The target is a DUF190 domain-containing protein from Ideonella.

Target sequence, possibly a single domain: MQGFQITIFTGEGRRHGHQTMGAWLLETVRQLGIRGATLSTGVEGIGRDGRLHSAHFFELADQPVTLTLVVTEAQWALLAQALTQAQADLFYVKVPAEFGVLGAPNPPA

Starting antibody Fv, numbered sequentially along each chain: VH: QITLKESGPTLVKPTQTLTLTCTFSGFSLSTLGMAVSWIRQPPGKALEWLASIIGETLKVYNPSLKSRLTVTKDTSKNQVVLTMTNMDPVDTATYYCARVYKLKFDYWGQGTLVTVSS VL: DIQMTQSPSSLSTSVGDRVTITCRASQDIIDLLAWYQQKPGKAPKLLIYDADTLQSGVASRFSGSGSGTDFTFTISSLQPEDVATYFCQQVSVDPFTFGQGTKLEIK

Folding the sequences together gives this model.
Amino acid sequence: MQGFQITIFTGEGRRHGHQTMGAWLLETVRQLGIRGATLSTGVEGIGRDGRLHSAHFFELADQPVTLTLVVTEAQWALLAQALTQAQADLFYVKVPAEFGVLGAPNPPA
Amino acid sequence: QITLKESGPTLVKPTQTLTLTCTFSGFSLSTLGMAVSWIRQPPGKALEWLASIIGETLKVYNPSLKSRLTVTKDTSKNQVVLTMTNMDPVDTATYYCARVYKLKFDYWGQGTLVTVSS
Amino acid sequence: DIQMTQSPSSLSTSVGDRVTITCRASQDIIDLLAWYQQKPGKAPKLLIYDADTLQSGVASRFSGSGSGTDFTFTISSLQPEDVATYFCQQVSVDPFTFGQGTKLEIK
């Protein structure tokens, strides 16, 4: 399958309404009918602001959060439109990708 | 209670511009995953997707026809407008608008036959 | 563009028979495939989406299967009201292309 691998970067401290940005992102992907998204948290990272973000500091709770998924072109259009309409202002990477499921659906003869 | 209806001229001369209006009710383009599409069907032939408006602002066009197509919306009237330039007799078809929700074309207008002849 | 090829192009069979129509995509579309019924002078009606999921309000005799490039549409027991043309459509990549159709008749 031809499409894209999408990585969306945010932080544990980012919010959209009453939800964390990560939770909102995952729910938005689910509501669009897109399957196979993974929400991950990092222990530490250097953000685009140049600051260290870490779960190891008692006074800091802004762990790096990423959402990773694979989408077709049509699915990407839906997601990108939804994020733009919500004014989420998220940094993302979109990489062309071939993706699929390994293992034949037909049993051996 | 979801409805769509196509309106516009039924006869157009070659080289003229076609303007069709889709008036819809029972849903909003602001709903996540919602779109309105234009599709045509020449008599006795396969359906051909022309264009979509996704949400409020994103527009996607069939690449083979992109230079001739414009889709716009009127937010105040629940209308989507298709404009197709330089009409030719081969463009004679029934033109449909359809609701697309999460990539499902689940509600269609009745269609309007547009004949292109001199 | 992804070409959608249906087989057969026409089919004549008896009430109560099992009907099978196939659709092949020129590229892998996962399960982003829909099936439609179209009666003369009418707009298409969505029957199945995501290759195998029945649209609300559609009779259970209609079903779909497949993934990747090869898809099958089945009517388990043909009824008189099922006389129509049936189309597949891919919704993975624009342009969203349709199959050429299978004309189903009773004989």

All structures and binding effects described here are computed predictions, not measurements.

## Variant 1

Does heavy S30H+K102Q weaken or strengthen binding?

Result: Neither; predicted binding is steady, and the starting design remains the parent. Heavy position 30 hydrogen-bonds to target Q85 through its backbone, which histidine preserves. In CDR-H3, glutamine keeps lysine's hydrogen bond to the target Q31 backbone, suggesting that the positive charge is dispensable.

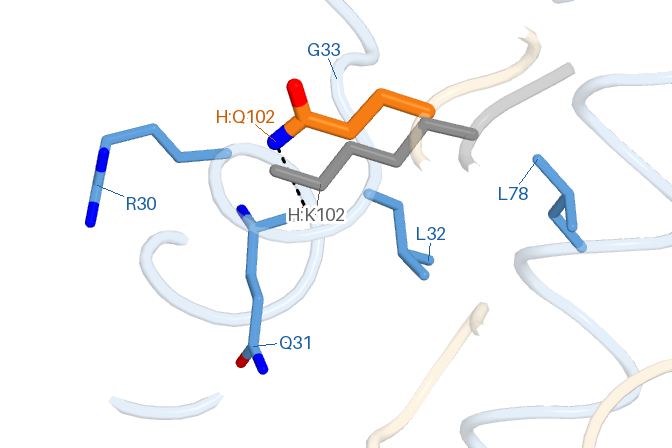
Heavy K102Q near target Q31, L32 and G33, with the old side chain gray, the new one orange and the target blue. Throughout, dashed lines are the polar contacts of just the one model drawn; the text goes by what most predictions agree on, which may be fewer bonds.

## Variant 2

Does heavy K102T+L103Q help or hurt?

Result: It is predicted to hurt greatly, so the parent stays. No reliable pose emerges. In CDR-H3, threonine may be too short to reach target Q31, while polar glutamine may suit target A74 and L78 less well than leucine does.

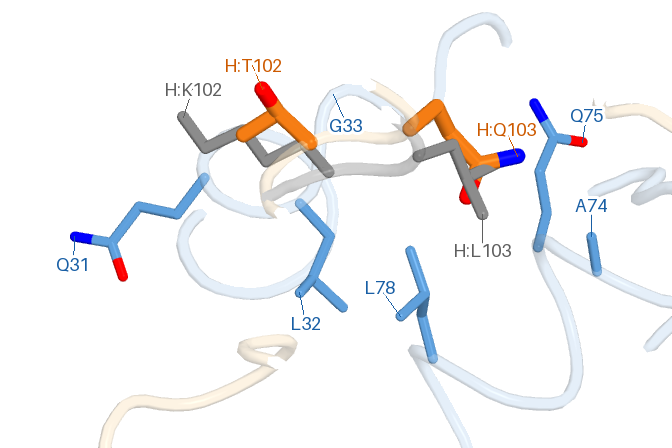
Heavy K102T+L103Q overlaid on the parent's pose, near target Q31, A74 and L78.

## Variant 3

Is light D28Y+L32Y likely to reinforce the interaction?

Result: Yes, predicted binding improves, and this becomes the parent. In CDR-L1, light Y28 trades a hydrogen bond to the target M1 backbone for one to the V101 backbone, and reaches target G100, P107 and P108. Light Y32 keeps target T72, adds M1 and hydrogen-bonds to Q75. Either ring's wider coverage could explain the gain.

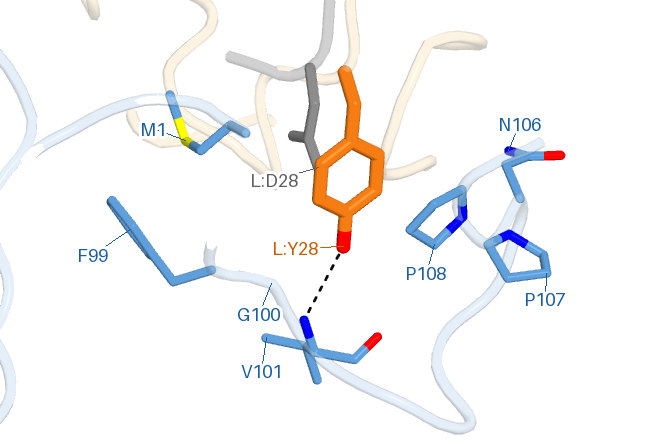
Light D28Y among target M1, V101, P107 and P108.

## Variant 4

How should light I30V+V91S compare with the parent?

Result: Binding is expected to be severely impaired, and the parent stays. Light I30 rests against target M1, F99 and G100, while light V91 only grazes target A74. The variant has no dependable pose, and these contacts do not explain so large a loss.

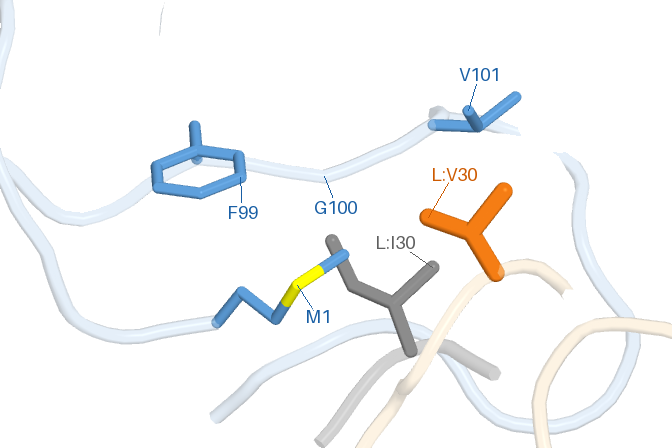
Light I30V beside target M1, F99 and G100.

## Variant 5

Does light Y32E+S92R weaken or strengthen binding?

Result: It weakens predicted binding sharply and is dropped. The pose is uncertain, but glutamate removes the ring lying against target M1, T72 and Q75. Arginine may also crowd the spot where the CDR-L3 backbone hydrogen-bonds to target T72 and A74.

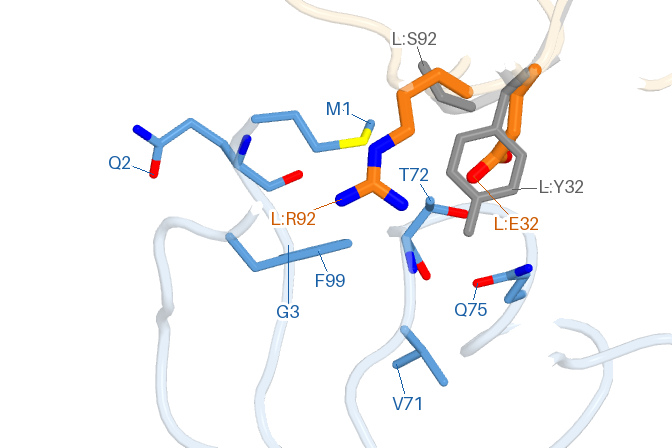
Light Y32E+S92R overlaid on the parent's pose, near target M1, T72 and Q75.

## Variant 6

Does heavy L103Y with light D31Y+S92I help or hurt?

Result: It hurts badly in the prediction, so the parent stays. Replacing light D31 removes a salt bridge to target R35, and heavy Y103 may be too bulky beside target A74, Q75 and L78. With no trustworthy pose and three simultaneous mutations, the cause remains open.

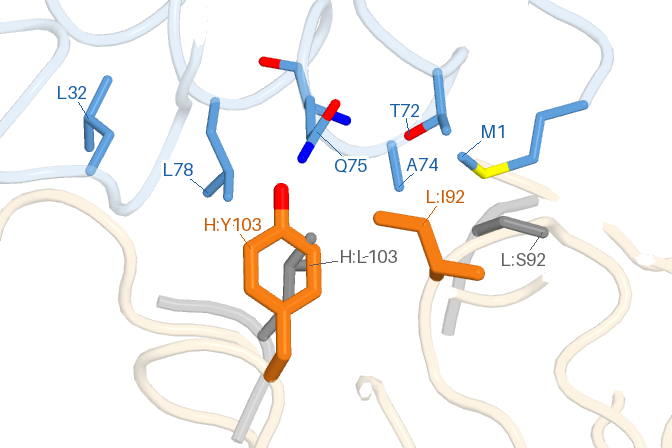
Heavy L103Y and light S92I near target T72, A74 and L78.

## Variant 7

Is heavy I54N+G55E likely to reinforce the interaction?

Result: No, it is predicted to undermine it severely and is set aside. The antibody cannot be placed reliably. In CDR-H2, asparagine may lose isoleucine's packing against target Q81, and glutamate may not fit where glycine skims target Q81 and Q85.

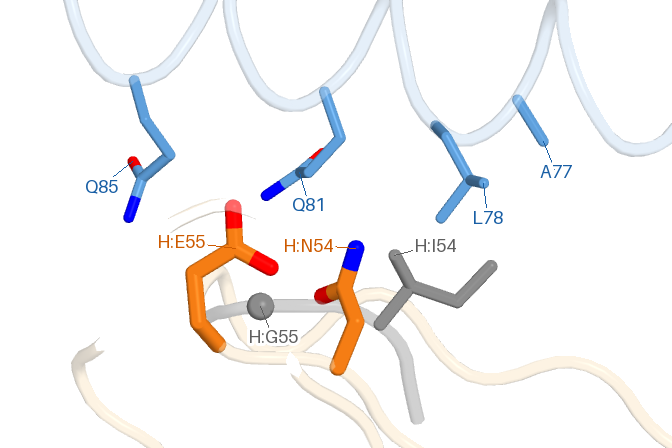
Heavy I54N+G55E near target Q81 and Q85.

## Variant 8

What is the expected effect of light I30D?

Result: Predicted binding is impaired, and the parent stays. Isoleucine touches target M1, F99 and G100, whereas aspartate keeps only M1. Placing a charge beside this largely nonpolar patch may cost more than the lost packing does.

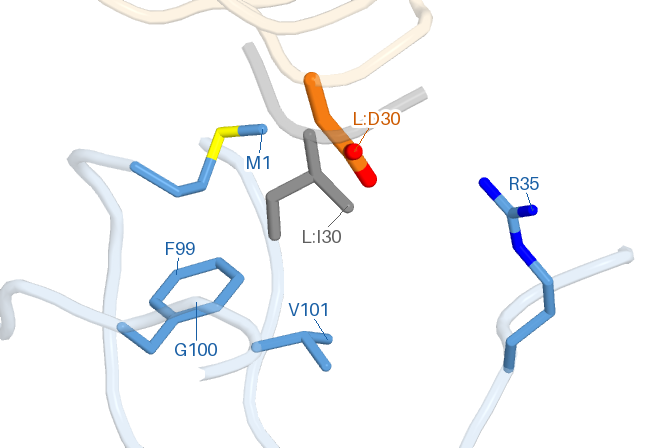
Light I30D beside target M1, F99 and G100.

## Variant 9

Does heavy K104R with light Y28D+Y32D weaken or strengthen binding?

Result: It weakens modelled binding greatly and is discarded. No credible pose is found. Heavy K104 has no stable target contact in the parent, so suspicion falls on the light chain, where short acids replace the rings around target M1, though arginine could act indirectly.

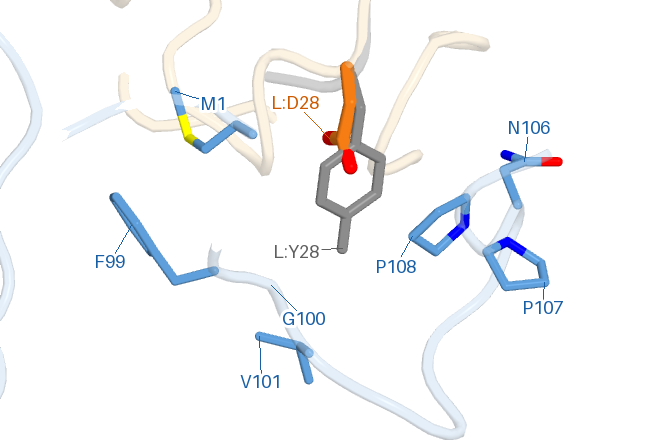
Light Y28D overlaid on the parent's pose, near target M1, V101 and P108.

## Variant 10

Does light Y28N+F96V help or hurt?

Result: It is expected to hurt greatly, and the parent stays. The pose is unresolved, but both mutations remove aromatic surface: light Y28 covers target M1, P107 and P108, and light F96 meets target A74. Either loss may contribute.

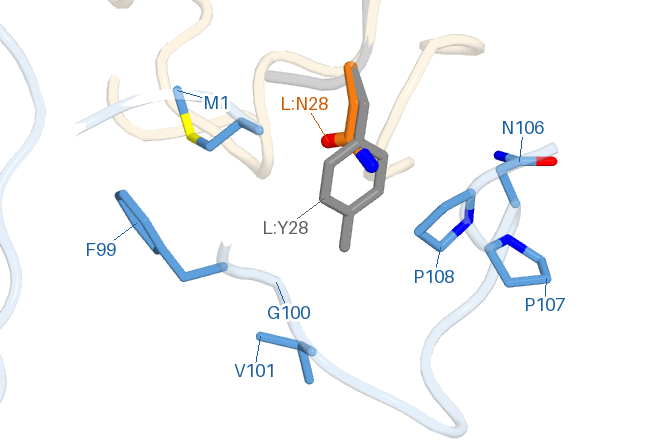
Light Y28N overlaid on the parent's pose, near target M1, P107 and P108.

## Variant 11

Is light Y28D+Y32N+D94F likely to reinforce the interaction?

Result: Yes, the predicted gain is large, and this becomes the parent. In CDR-L3, light D94 sits near a like charge, target E73. Phenylalanine keeps the backbone hydrogen bond to E73 and settles against target E73, A74 and A77. New hydrogen bonds join heavy T57 to target Q81 and light S92 to target E73.

Meanwhile, light D28 contacts only target M1, and light N32 hardly reaches target T72 and Q75. Since these contacts shrink, exchanging repulsion for packing at light position 94 is the likeliest explanation, although no variant isolates it.

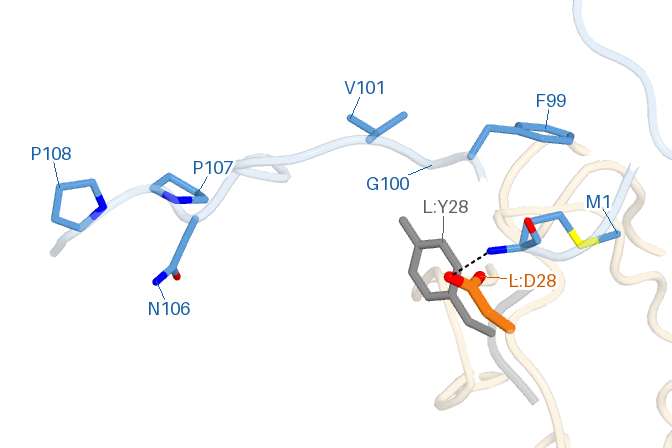
Light Y28D near target M1, V101 and P108.

## Variant 12

How should light I30G compare with the parent?

Result: Binding is expected to improve, and the mutation is carried forward. Glycine gives up packing against target M1 and F99, while light S92 loses its packing against target T72 and its bond to E73. These losses do not explain the gain; perhaps glycine lets CDR-L1 relax.

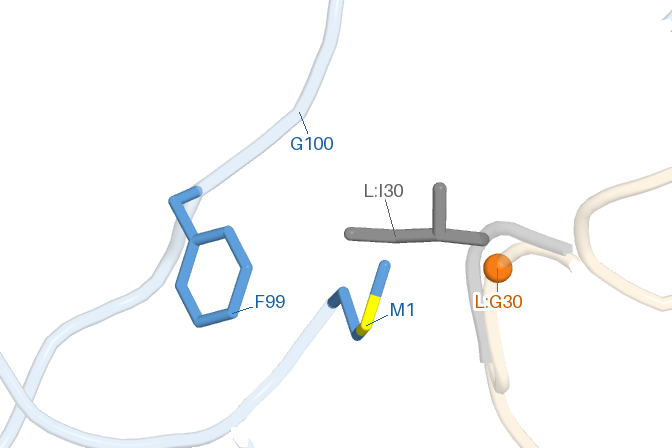
Light I30G beside target M1, F99 and G100.

## Variant 13

Does light D52Y+V93A weaken or strengthen binding?

Result: Neither; computed binding holds steady, and the parent stays. In CDR-L2, tyrosine lies against target P107 and P108, a region aspartate only brushes. Alanine loses most of valine's contact with target E73. The effects may cancel, or both may be small.

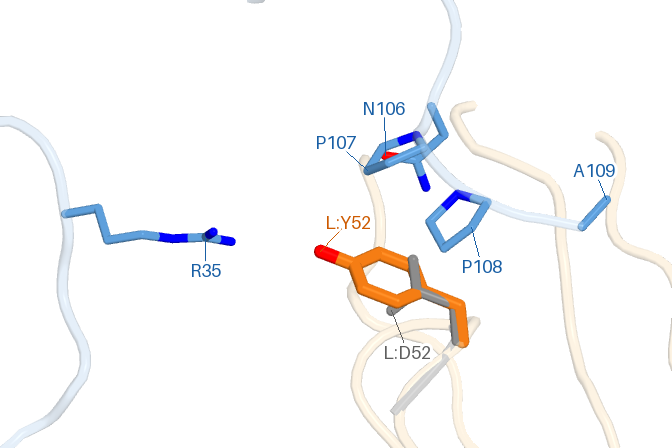
Light D52Y near target P107, P108 and A109.

## Variant 14

Does heavy L58V with light S92I+V93S help or hurt?

Result: Neither, by prediction, so the parent is kept. Light I92 retains the backbone hydrogen bonds and adds packing against target M1 and T72, while light S93 still meets target E73. Heavy V58 loses target A77, which heavy I54 picks up, and heavy E56 and T57 lose their bonds to target Q85 and Q81. Gains and losses plausibly balance.

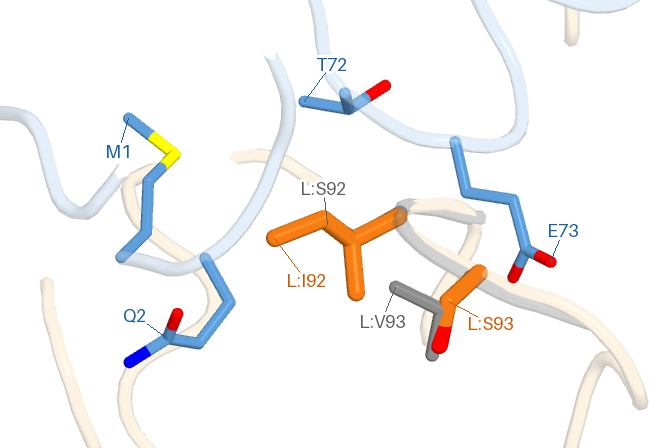
Light S92I+V93S near target M1, T72 and E73.

## Variant 15

Is light V91L likely to reinforce the interaction?

Result: No, predicted binding is about the same, and the parent stays. Both side chains merely graze target A74, so the extra carbon seems to offer little, even though heavy L103 gains contact with target Q75.

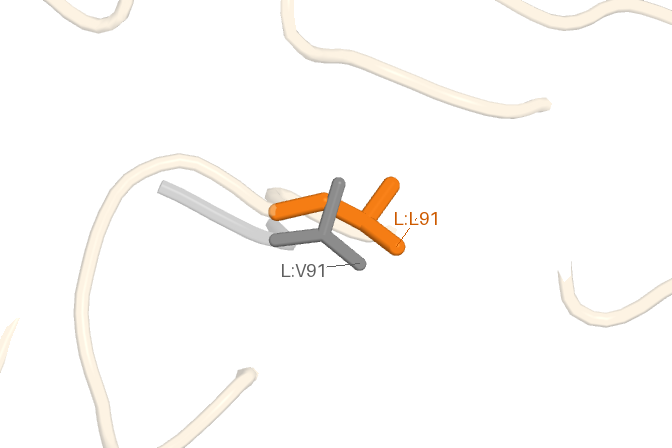
Light V91L, with no target residue close enough to draw.

## Variant 16

What is the expected effect of heavy L103F?

Result: Predicted binding is impaired, and the parent stays. Phenylalanine keeps target A74 and L78 and adds Q75, but heavy T57 loses its hydrogen bond to target Q81. The rigid ring may fit this helix less well than leucine, despite touching more of it.

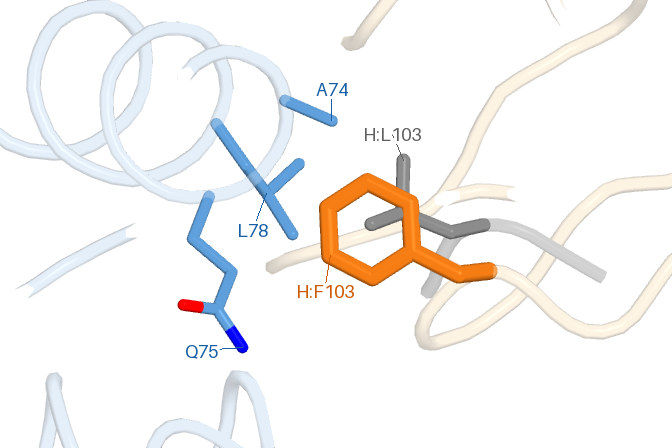
Heavy L103F against target A74, Q75 and L78.

## What this target wants

The best design is variant 12, predicted to bind far better than the start and differing from it by light I30G+L32N+D94F.

Final sequence: VH: QITLKESGPTLVKPTQTLTLTCTFSGFSLSTLGMAVSWIRQPPGKALEWLASIIGETLKVYNPSLKSRLTVTKDTSKNQVVLTMTNMDPVDTATYYCARVYKLKFDYWGQGTLVTVSS VL: DIQMTQSPSSLSTSVGDRVTITCRASQDIGDNLAWYQQKPGKAPKLLIYDADTLQSGVASRFSGSGSGTDFTFTISSLQPEDVATYFCQQVSVFPFTFGQGTKLEIK

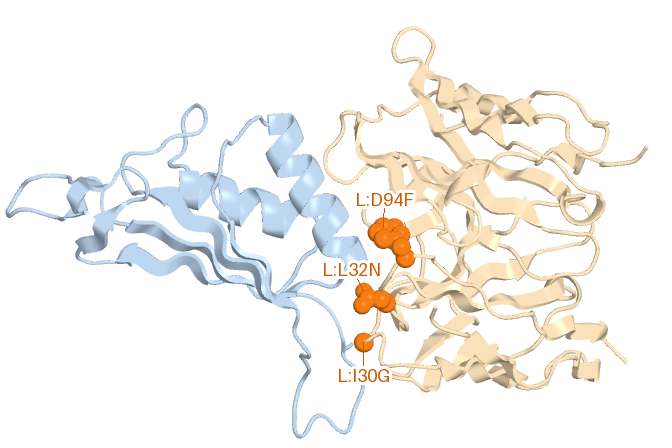
The final complex, with the target pale blue, the binder pale orange and side chains that differ from the start as orange spheres.

The predictions favor nonpolar coverage of the target helix from E73 to Q85: phenylalanine at light 94 and 96, leucine rather than a ring at heavy 103, and aliphatic side chains at heavy 32, 54 and 58. Much of this rests on contacts and combined mutations rather than single changes.

Polar contacts surround that core. Light D31 pairs with target R35, light D28 bonds to the target M1 backbone, and a long hydrogen-bond donor at heavy 102 reaches the target Q31 backbone. Heavy E56 and T57 hold target Q85 and Q81. Heavy 30 and light 92 bond through their backbones and tolerate some substitution.

The predictions also favor glycine at light 30, and argue against aspartate there and probably against acids at light 32 and 94. Tyrosines at light 28 and 32 help as a pair, yet the best design does without them: broader contact does not by itself mean stronger predicted binding.